User: The target is an N-acetyltransferase, or possibly one domain of it, from a Betaproteobacteria bacterium. The site combines helix, strand and loop residues.

Target sequence: MAKLTMREATRADARAIADIHVAAWRAAYRNLMPQGYLASLSVDERAHMWGKTIARPGPAQLALAELDGELAGFCLYGPTRDREATDVAEIYAVNVHPARWRQGAGRLLCAHALREAAAREHTVMTLWVMSGNARARRFYQRLGFAPDGAARTNTQLIGSPFDEIRYRMVIA

Starting 75-residue minibinder: MKYTIKERRGKIRDDDGNEYEWILYRYEDEDGEVAYYKVYLDDKDGNTAYTDFIPKPVELYTFDELKDYYLPFIA

The two are predicted to dock like this:
Amino acid sequence: MAKLTMREATRADARAIADIHVAAWRAAYRNLMPQGYLASLSVDERAHMWGKTIARPGPAQLALAELDGELAGFCLYGPTRDREATDVAEIYAVNVHPARWRQGAGRLLCAHALREAAAREHTVMTLWVMSGNARARRFYQRLGFAPDGAARTNTQLIGSPFDEIRYRMVIA
Amino acid sequence: MKYTIKERRGKIRDDDGNEYEWILYRYEDEDGEVAYYKVYLDDKDGNTAYTDFIPKPVELYTFDELKDYYLPFIA
């Protein structure tokens, strides 16, 4: 039977997380980011960065979803990075391997992040999504998120500008 | 989660001489211990170049060390 489960990341997971991160980005952003940029993504560089992220102290939490014992996706979340009140949380990243899409991993990861934020007395969850990413925006809307009116141009993530909008959900 | 939040500001330069303004927030728990730091680095045009959580005060890092905390995040 197919079984979808959650666990916490360890440093041994850094390569597998990087593989998912690169694969998901290439699939999700195929028509939204420059093809040369996506082709240049390095699993080795991403694995190094994820290893540091897992090991460093701080309020960010990294959860993994497994399907039949195989890593399917991840979610990095914690207090908002935005200039907001301390009761505001943020999903920083959520990615599912493209071969595992539409099997509930993304919903499970986000539900986990919402529960953990509530346990830490956050009352609001936020996230930033690329404005042109219709697939991700519909996914978050189905979970109960809605745009909150905040928008910005991101100039750092991929070395060229793109527009993103913030989504928000009250945690109940 | 109730924090006492202390703010300070300063400047830092990269190896090419570009100047960034940093804003550091120190989040203290109920016992007065640091729960975490949050840092913003704004470029000369006022755009936020980096924002992340760091384990030590920003003054203890070079610019390159701060850059190592940046990860490509988007939901």

How do they meet?

Model: The binder's sheet faces target loops around Pro59 and Arg81, while its tail reaches the target strands carrying Tyr92 and Trp128. All structures and outcomes here are computed predictions, not experimental measurements.

User: The first step is Ala49Ile, where the binder's alanine grazes target Gln156. What happens?

Model: It ranks better and becomes the current lead. Isoleucine also just grazes Gln156, so its contacts leave the gain unexplained.

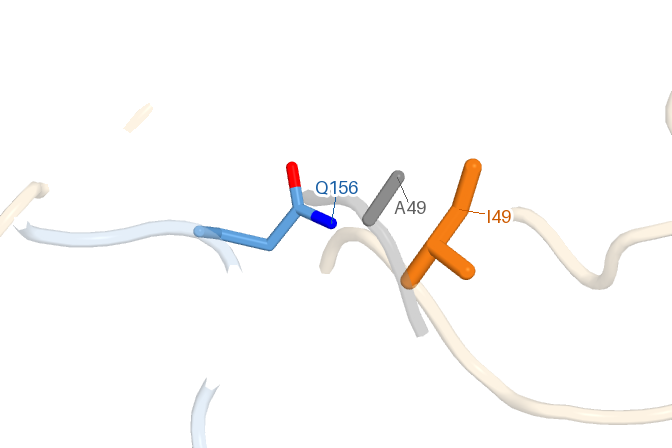
Ala49Ile beside Gln156, with the old side chain gray, the new one orange and target residues blue. Each close-up shows one of several predicted models, with close polar atoms joined by dashes; the text goes by what most predictions agree on, which may be fewer bonds.

User: What about Tyr40Phe/Asp52Ala? Tyr40 hydrogen-bonds to the target backbone at Arg81 and Asp82, and Asp52 forms a salt bridge with target Arg56.

Model: The pair is predicted to stabilize the complex and is carried forward. Phe40 still rests against target Asp82 and Arg83, while Ala52 makes no lasting contact. The lost polar bonds may have barely repaid the cost of shedding water, though neither mutation can be credited alone.

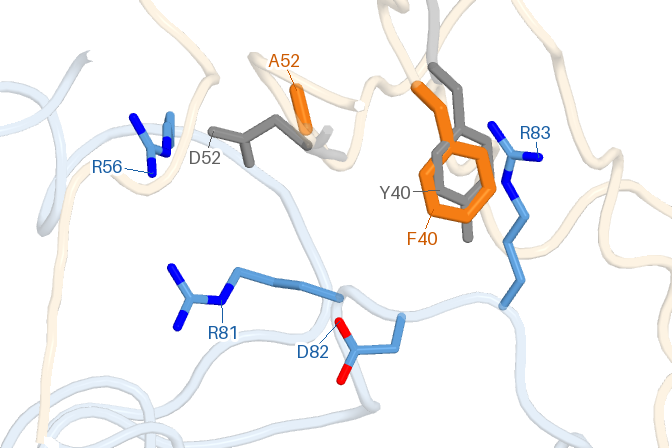
Tyr40Phe/Asp52Ala with target Arg56, Arg81, Asp82 and Arg83.

User: In the tail, Ile74 pairs backbones with target Tyr92 and touches Val129, Met130, Leu157, Phe162 and Glu164. How does Ile74Val fare?

Model: It ranks about the same, so the current lead stays. Valine retains only Val129 and Leu157, suggesting that a smaller hydrophobic group suffices.

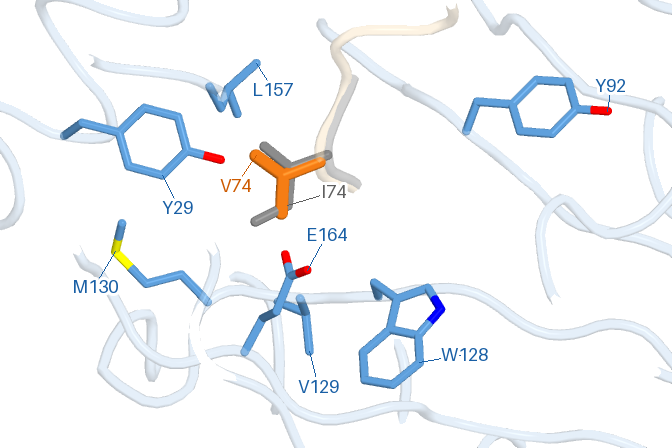
Ile74Val among target Tyr92, Val129, Met130 and Leu157.

User: And Tyr25Lys, in the second strand, where tyrosine brushes target Arg83?

Model: The ranking is essentially unchanged, and Tyr25 stays. Lysine finds no consistent partner, so this position probably contributes little.

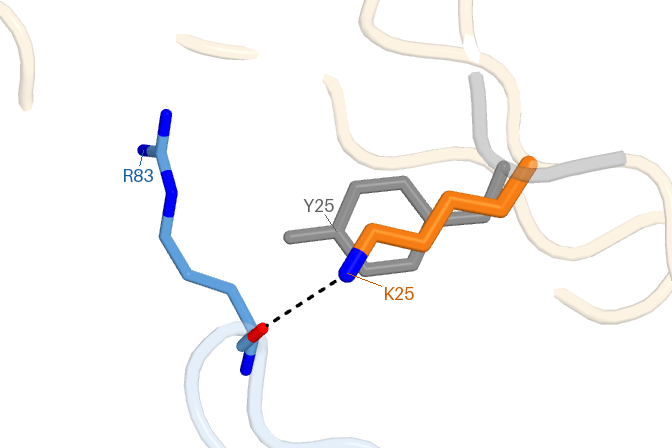
Tyr25Lys near target Arg83.

User: Next is Phe73Leu/Ala75Val. Phe73 nestles among target His21, Met49, Trp50, Leu76, Tyr92 and Ala93. Ala75 touches Leu127 and Tyr140 and pairs backbones with Tyr92 and Trp128.

Model: This ranks worse. Leucine keeps only Trp50, Tyr92 and Ala93, while valine loses the pairing and bonds through its backbone to target Tyr29. An underfilled pocket, a crowded terminus or both could be responsible.

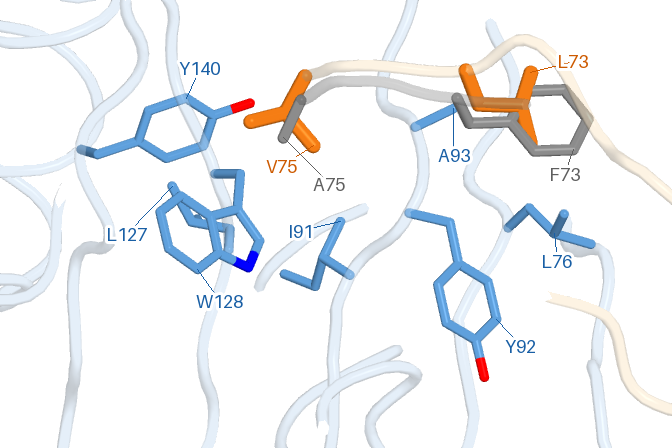
Phe73Leu/Ala75Val with target Leu76, Tyr92, Trp128 and Tyr140.

User: What does Ile74Lys do in isoleucine's largely hydrophobic patch around target Val129 and Leu157?

Model: It is predicted to destabilize the complex. Lysine keeps those contacts and even adds a salt bridge to target Glu164 and a hydrogen bond to the Trp128 backbone. Since valine is tolerated, the likely cost is burying a charge.

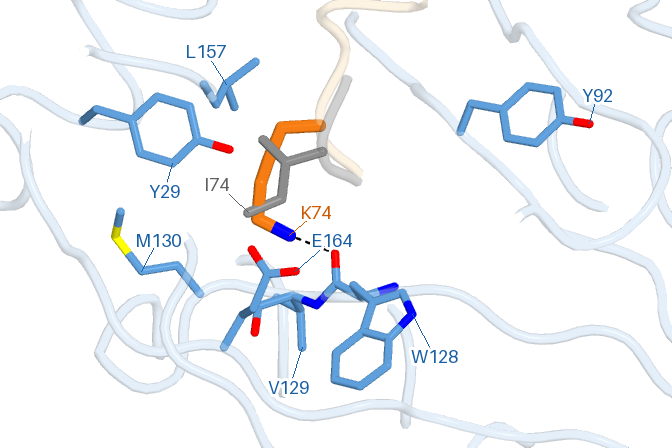
Ile74Lys among target Trp128, Val129, Leu157 and Glu164.

User: How about Tyr36Glu/Thr51Asp? Tyr36 lies against target Pro59, and Thr51 hydrogen-bonds to the Arg81 backbone.

Model: That design is inferior by the score. Glu36 only skims Pro59 and Pro79, and Asp51 touches Arg81 without the bond. A carboxylate is probably a poor substitute for a ring against proline, but the two effects are not separated.

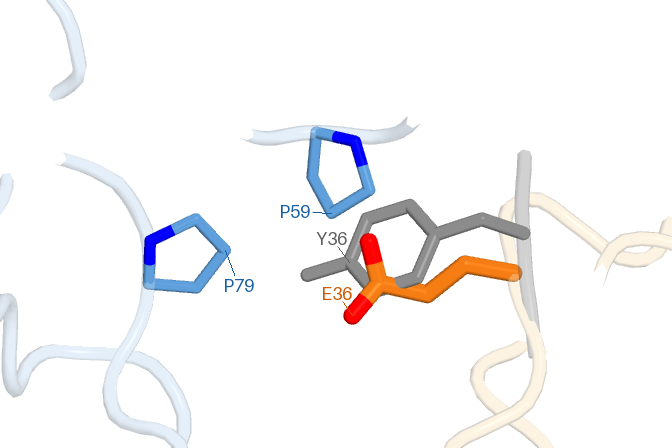
Tyr36Glu beside target Pro59 and Pro79.

User: Then Ala75Phe, replacing the terminal methyl group that sits against target Leu127 and Tyr140?

Model: It ranks far lower. Phenylalanine lies against target Tyr29 and Val129 instead, and the backbone bonds to Tyr92, Trp128 and Tyr140 vanish. The ring seems too large for alanine's niche.

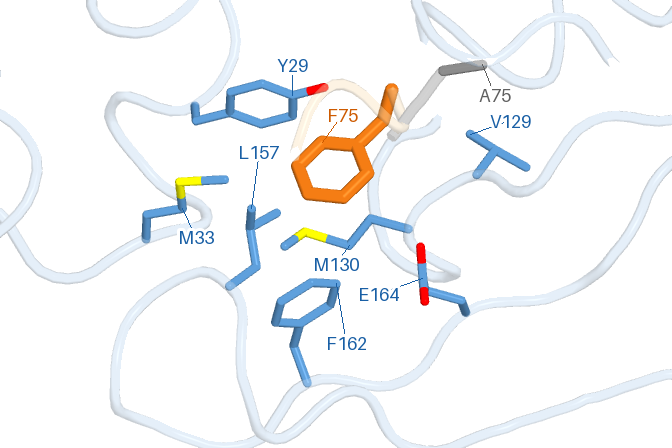
Ala75Phe with target Tyr29, Met33 and Val129.

User: What of Ile23Leu/Phe53Pro? Ile23 hardly reaches target Arg83, while Phe53 covers Pro59 and Pro79.

Model: The combination ranks worse, although both replacements keep the same partners. Proline lacks a backbone NH and may disturb the binder's fourth strand, but leucine's share is unknown.

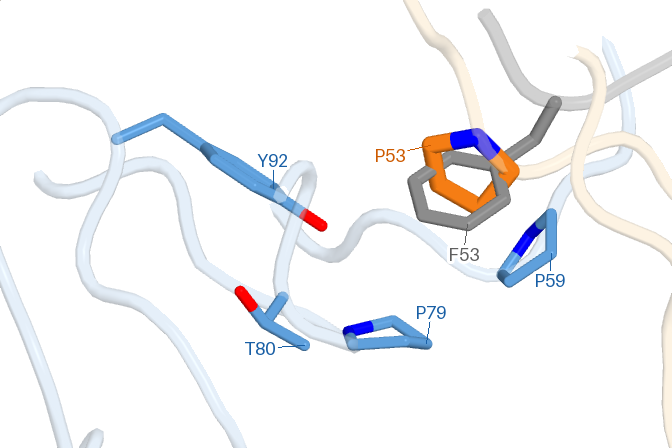
Phe53Pro near target Pro59, Pro79, Thr80 and Tyr92.

User: In the current lead, Ile49 rests against target Gln156. What does reverting it with Ile49Ala do?

Model: The rank hardly moves, and isoleucine is retained. Alanine touches Gln156 too, so the earlier gain may depend on context and is weak evidence that bulk matters here.

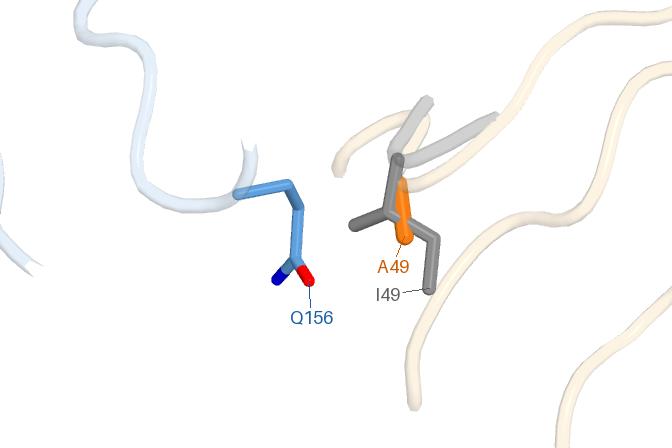
Ile49Ala beside target Gln156.

User: And Tyr69Ile, in the helix? Tyrosine leans on target Arg56 and bonds to it through its own backbone.

Model: The model predicts a less stable complex. Isoleucine still touches Arg56, but the backbone bonds to it from binder positions 69 and 70 disappear. A flat ring may suit arginine better than a branched chain.

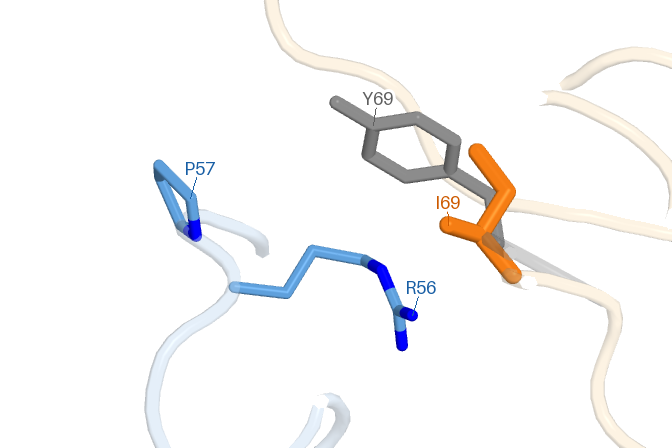
Tyr69Ile with target Arg56 and Pro57.

User: How does Thr51Glu do, given threonine's hydrogen bond to the target's Arg81 backbone?

Model: It ranks level with the current lead, which stands. Glutamate only brushes target Arg81, Arg152 and Gln156, so that bond appears dispensable.

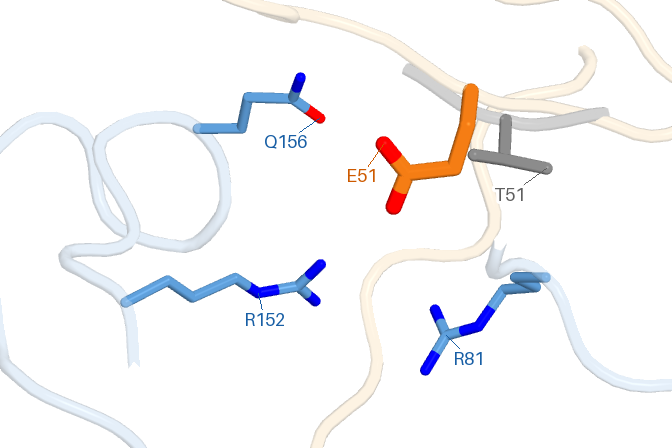
Thr51Glu near target Arg81, Arg152 and Gln156.

User: Consider Ile5Thr/Tyr69Glu. Ile5, in the first strand, touches target Thr86, and Tyr69 meets Arg56.

Model: Together they rank lower. Thr5 loses its contact, while Glu69 forms a salt bridge with Arg56 but drops the backbone bond. As with isoleucine, losing the ring may hurt, though Thr5 could contribute.

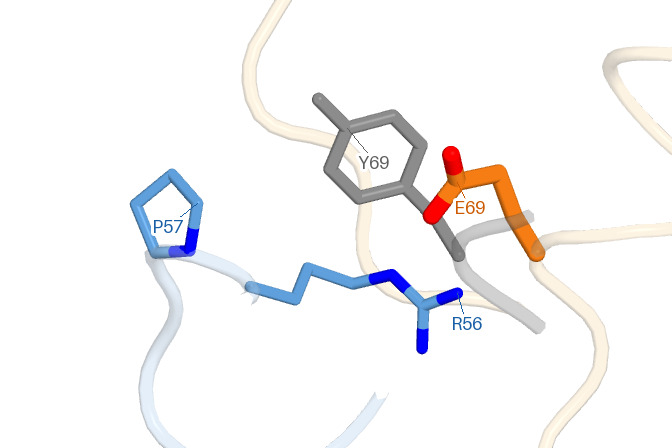
Tyr69Glu with target Arg56 and Pro57.

User: What follows from Phe40Arg/Leu71Gln? Phe40 lies on target Asp82 and Arg83. Leu71 touches Arg81 and Tyr92, and its backbone bonds to Arg81.

Model: This is predicted to destabilize the complex greatly. Arg40 brings positive charge near Arg83, binder Asp42 loses its salt bridge to that residue, and Gln71 scarcely reaches Arg81. Repulsion and lost hydrophobic packing are both plausible causes.

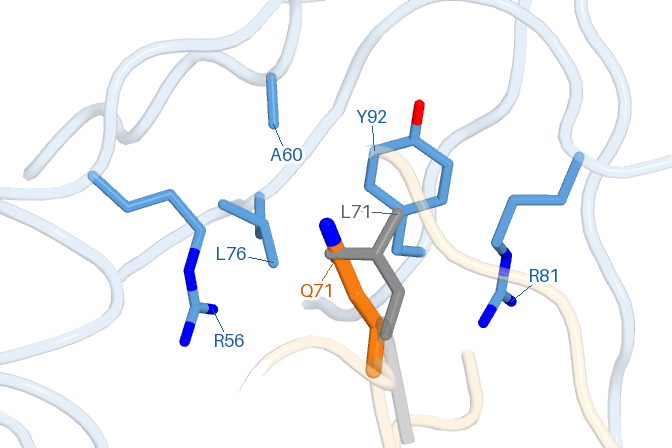
Leu71Gln among target Arg56, Leu76, Arg81 and Tyr92.

User: And Tyr36Phe/Ile49Leu, where the old residues meet target Pro59 and Gln156, respectively?

Model: The result is superior by the score and becomes the current lead. Phe36 spans Pro59 and Pro79, while Leu49 stays against Gln156. Wider nonpolar coverage of the prolines may help, but neither mutation is tested alone.

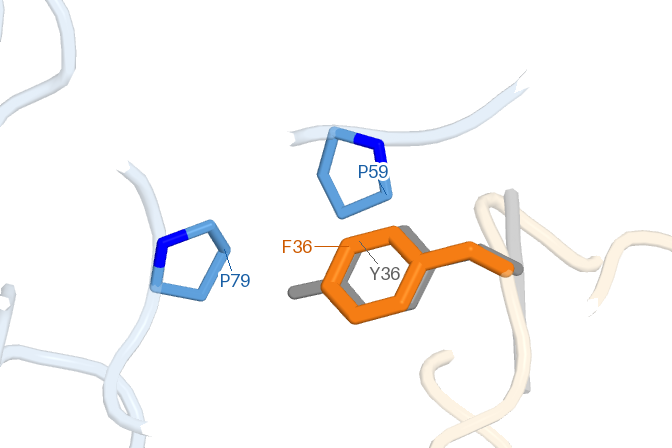
Tyr36Phe beside target Pro59 and Pro79.

User: What about Phe40Glu/Ala75Lys? Phe40 contacts target Asp82 and Arg83, and Ala75 tucks against Leu127 and Tyr140.

Model: It ranks much worse, despite a salt bridge from Glu40 to Arg83. Lys75 bonds to target Trp25 and Trp128 but loses alanine's niche and backbone pairing. That echoes the other enlargements at 75, although losing Phe40 may also matter.

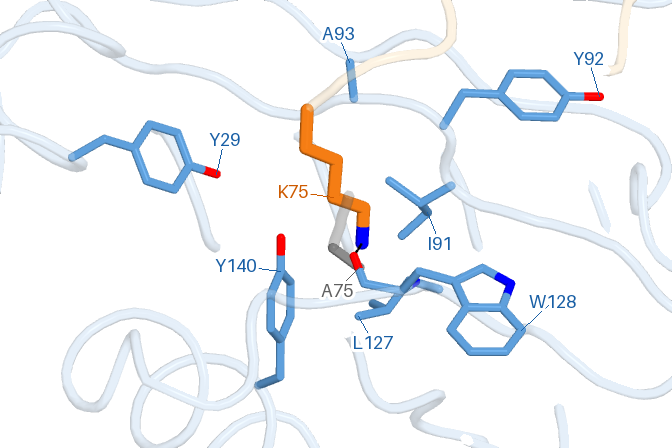
Ala75Lys with target Tyr92, Leu127, Trp128 and Tyr140, the old binder overlaid on the new pose.

User: How does Phe36Tyr/Lys38Phe fare? Phe36 covers both target prolines, and Lys38 hydrogen-bonds to the target backbone at Thr80 and Asp82.

Model: It ranks below the current lead. Tyr36 touches only Pro59, and Phe38 rests on Arg81 but cannot donate lysine's hydrogen bonds. Either loss could account for the drop.

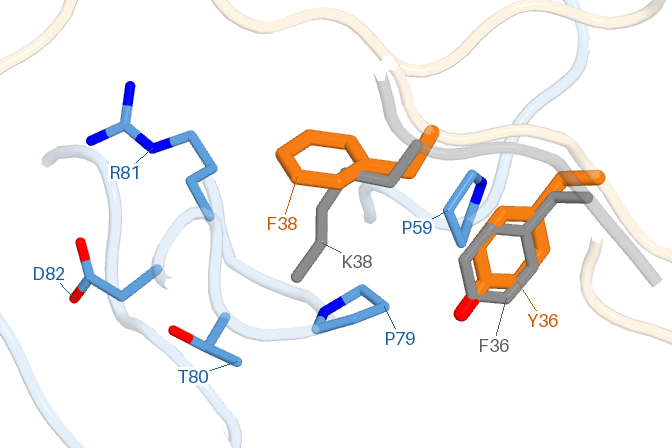
Phe36Tyr/Lys38Phe with target Pro59, Pro79, Thr80, Arg81 and Asp82.

User: Which design is best overall?

Model: The one carrying Tyr36Phe/Tyr40Phe/Ala49Leu/Asp52Ala. It ranks far higher than the start, and its interface is predicted with confidence.

Final sequence: MKYTIKERRGKIRDDDGNEYEWILYRYEDEDGEVAFYKVFLDDKDGNTLYTAFIPKPVELYTFDELKDYYLPFIA

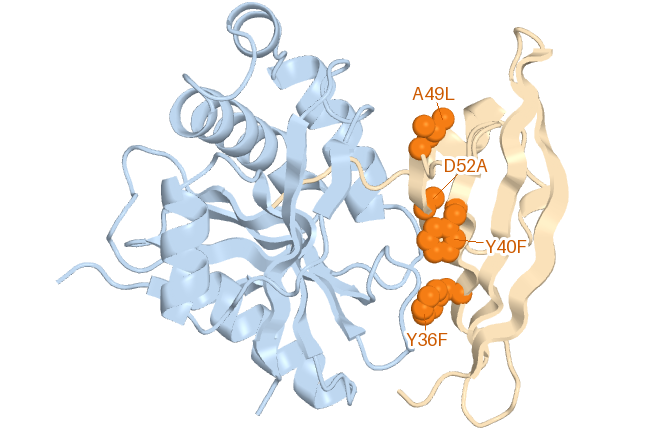
The final complex, with the target pale blue, the binder pale orange and the mutated side chains as orange spheres.

User: So what does this target want from a binder?

Model: The predictions favor a snug hydrophobic tail whose backbone pairs with target Tyr92 and Trp128. That means a small alanine at binder position 75, isoleucine or valine at 74, and probably phenylalanine at 73 and leucine at 71. In the helix, they favor tyrosine at 69 against target Arg56.

On the sheet, the evidence comes from paired mutations and is less certain. It points to phenylalanines at 36 and 53 over the target prolines, another at 40 against Arg83, and lysine at 38 to bond with the target backbone. Positions 25, 49 and 51 look more tolerant, and the salt bridge from 52 seems unnecessary.

They disfavor bulk at 75, lysine at 74 and probably charge at 36 or 40 or proline at 53. None of the designs that trade a hydrophobic or aromatic side chain for a salt bridge ranks higher.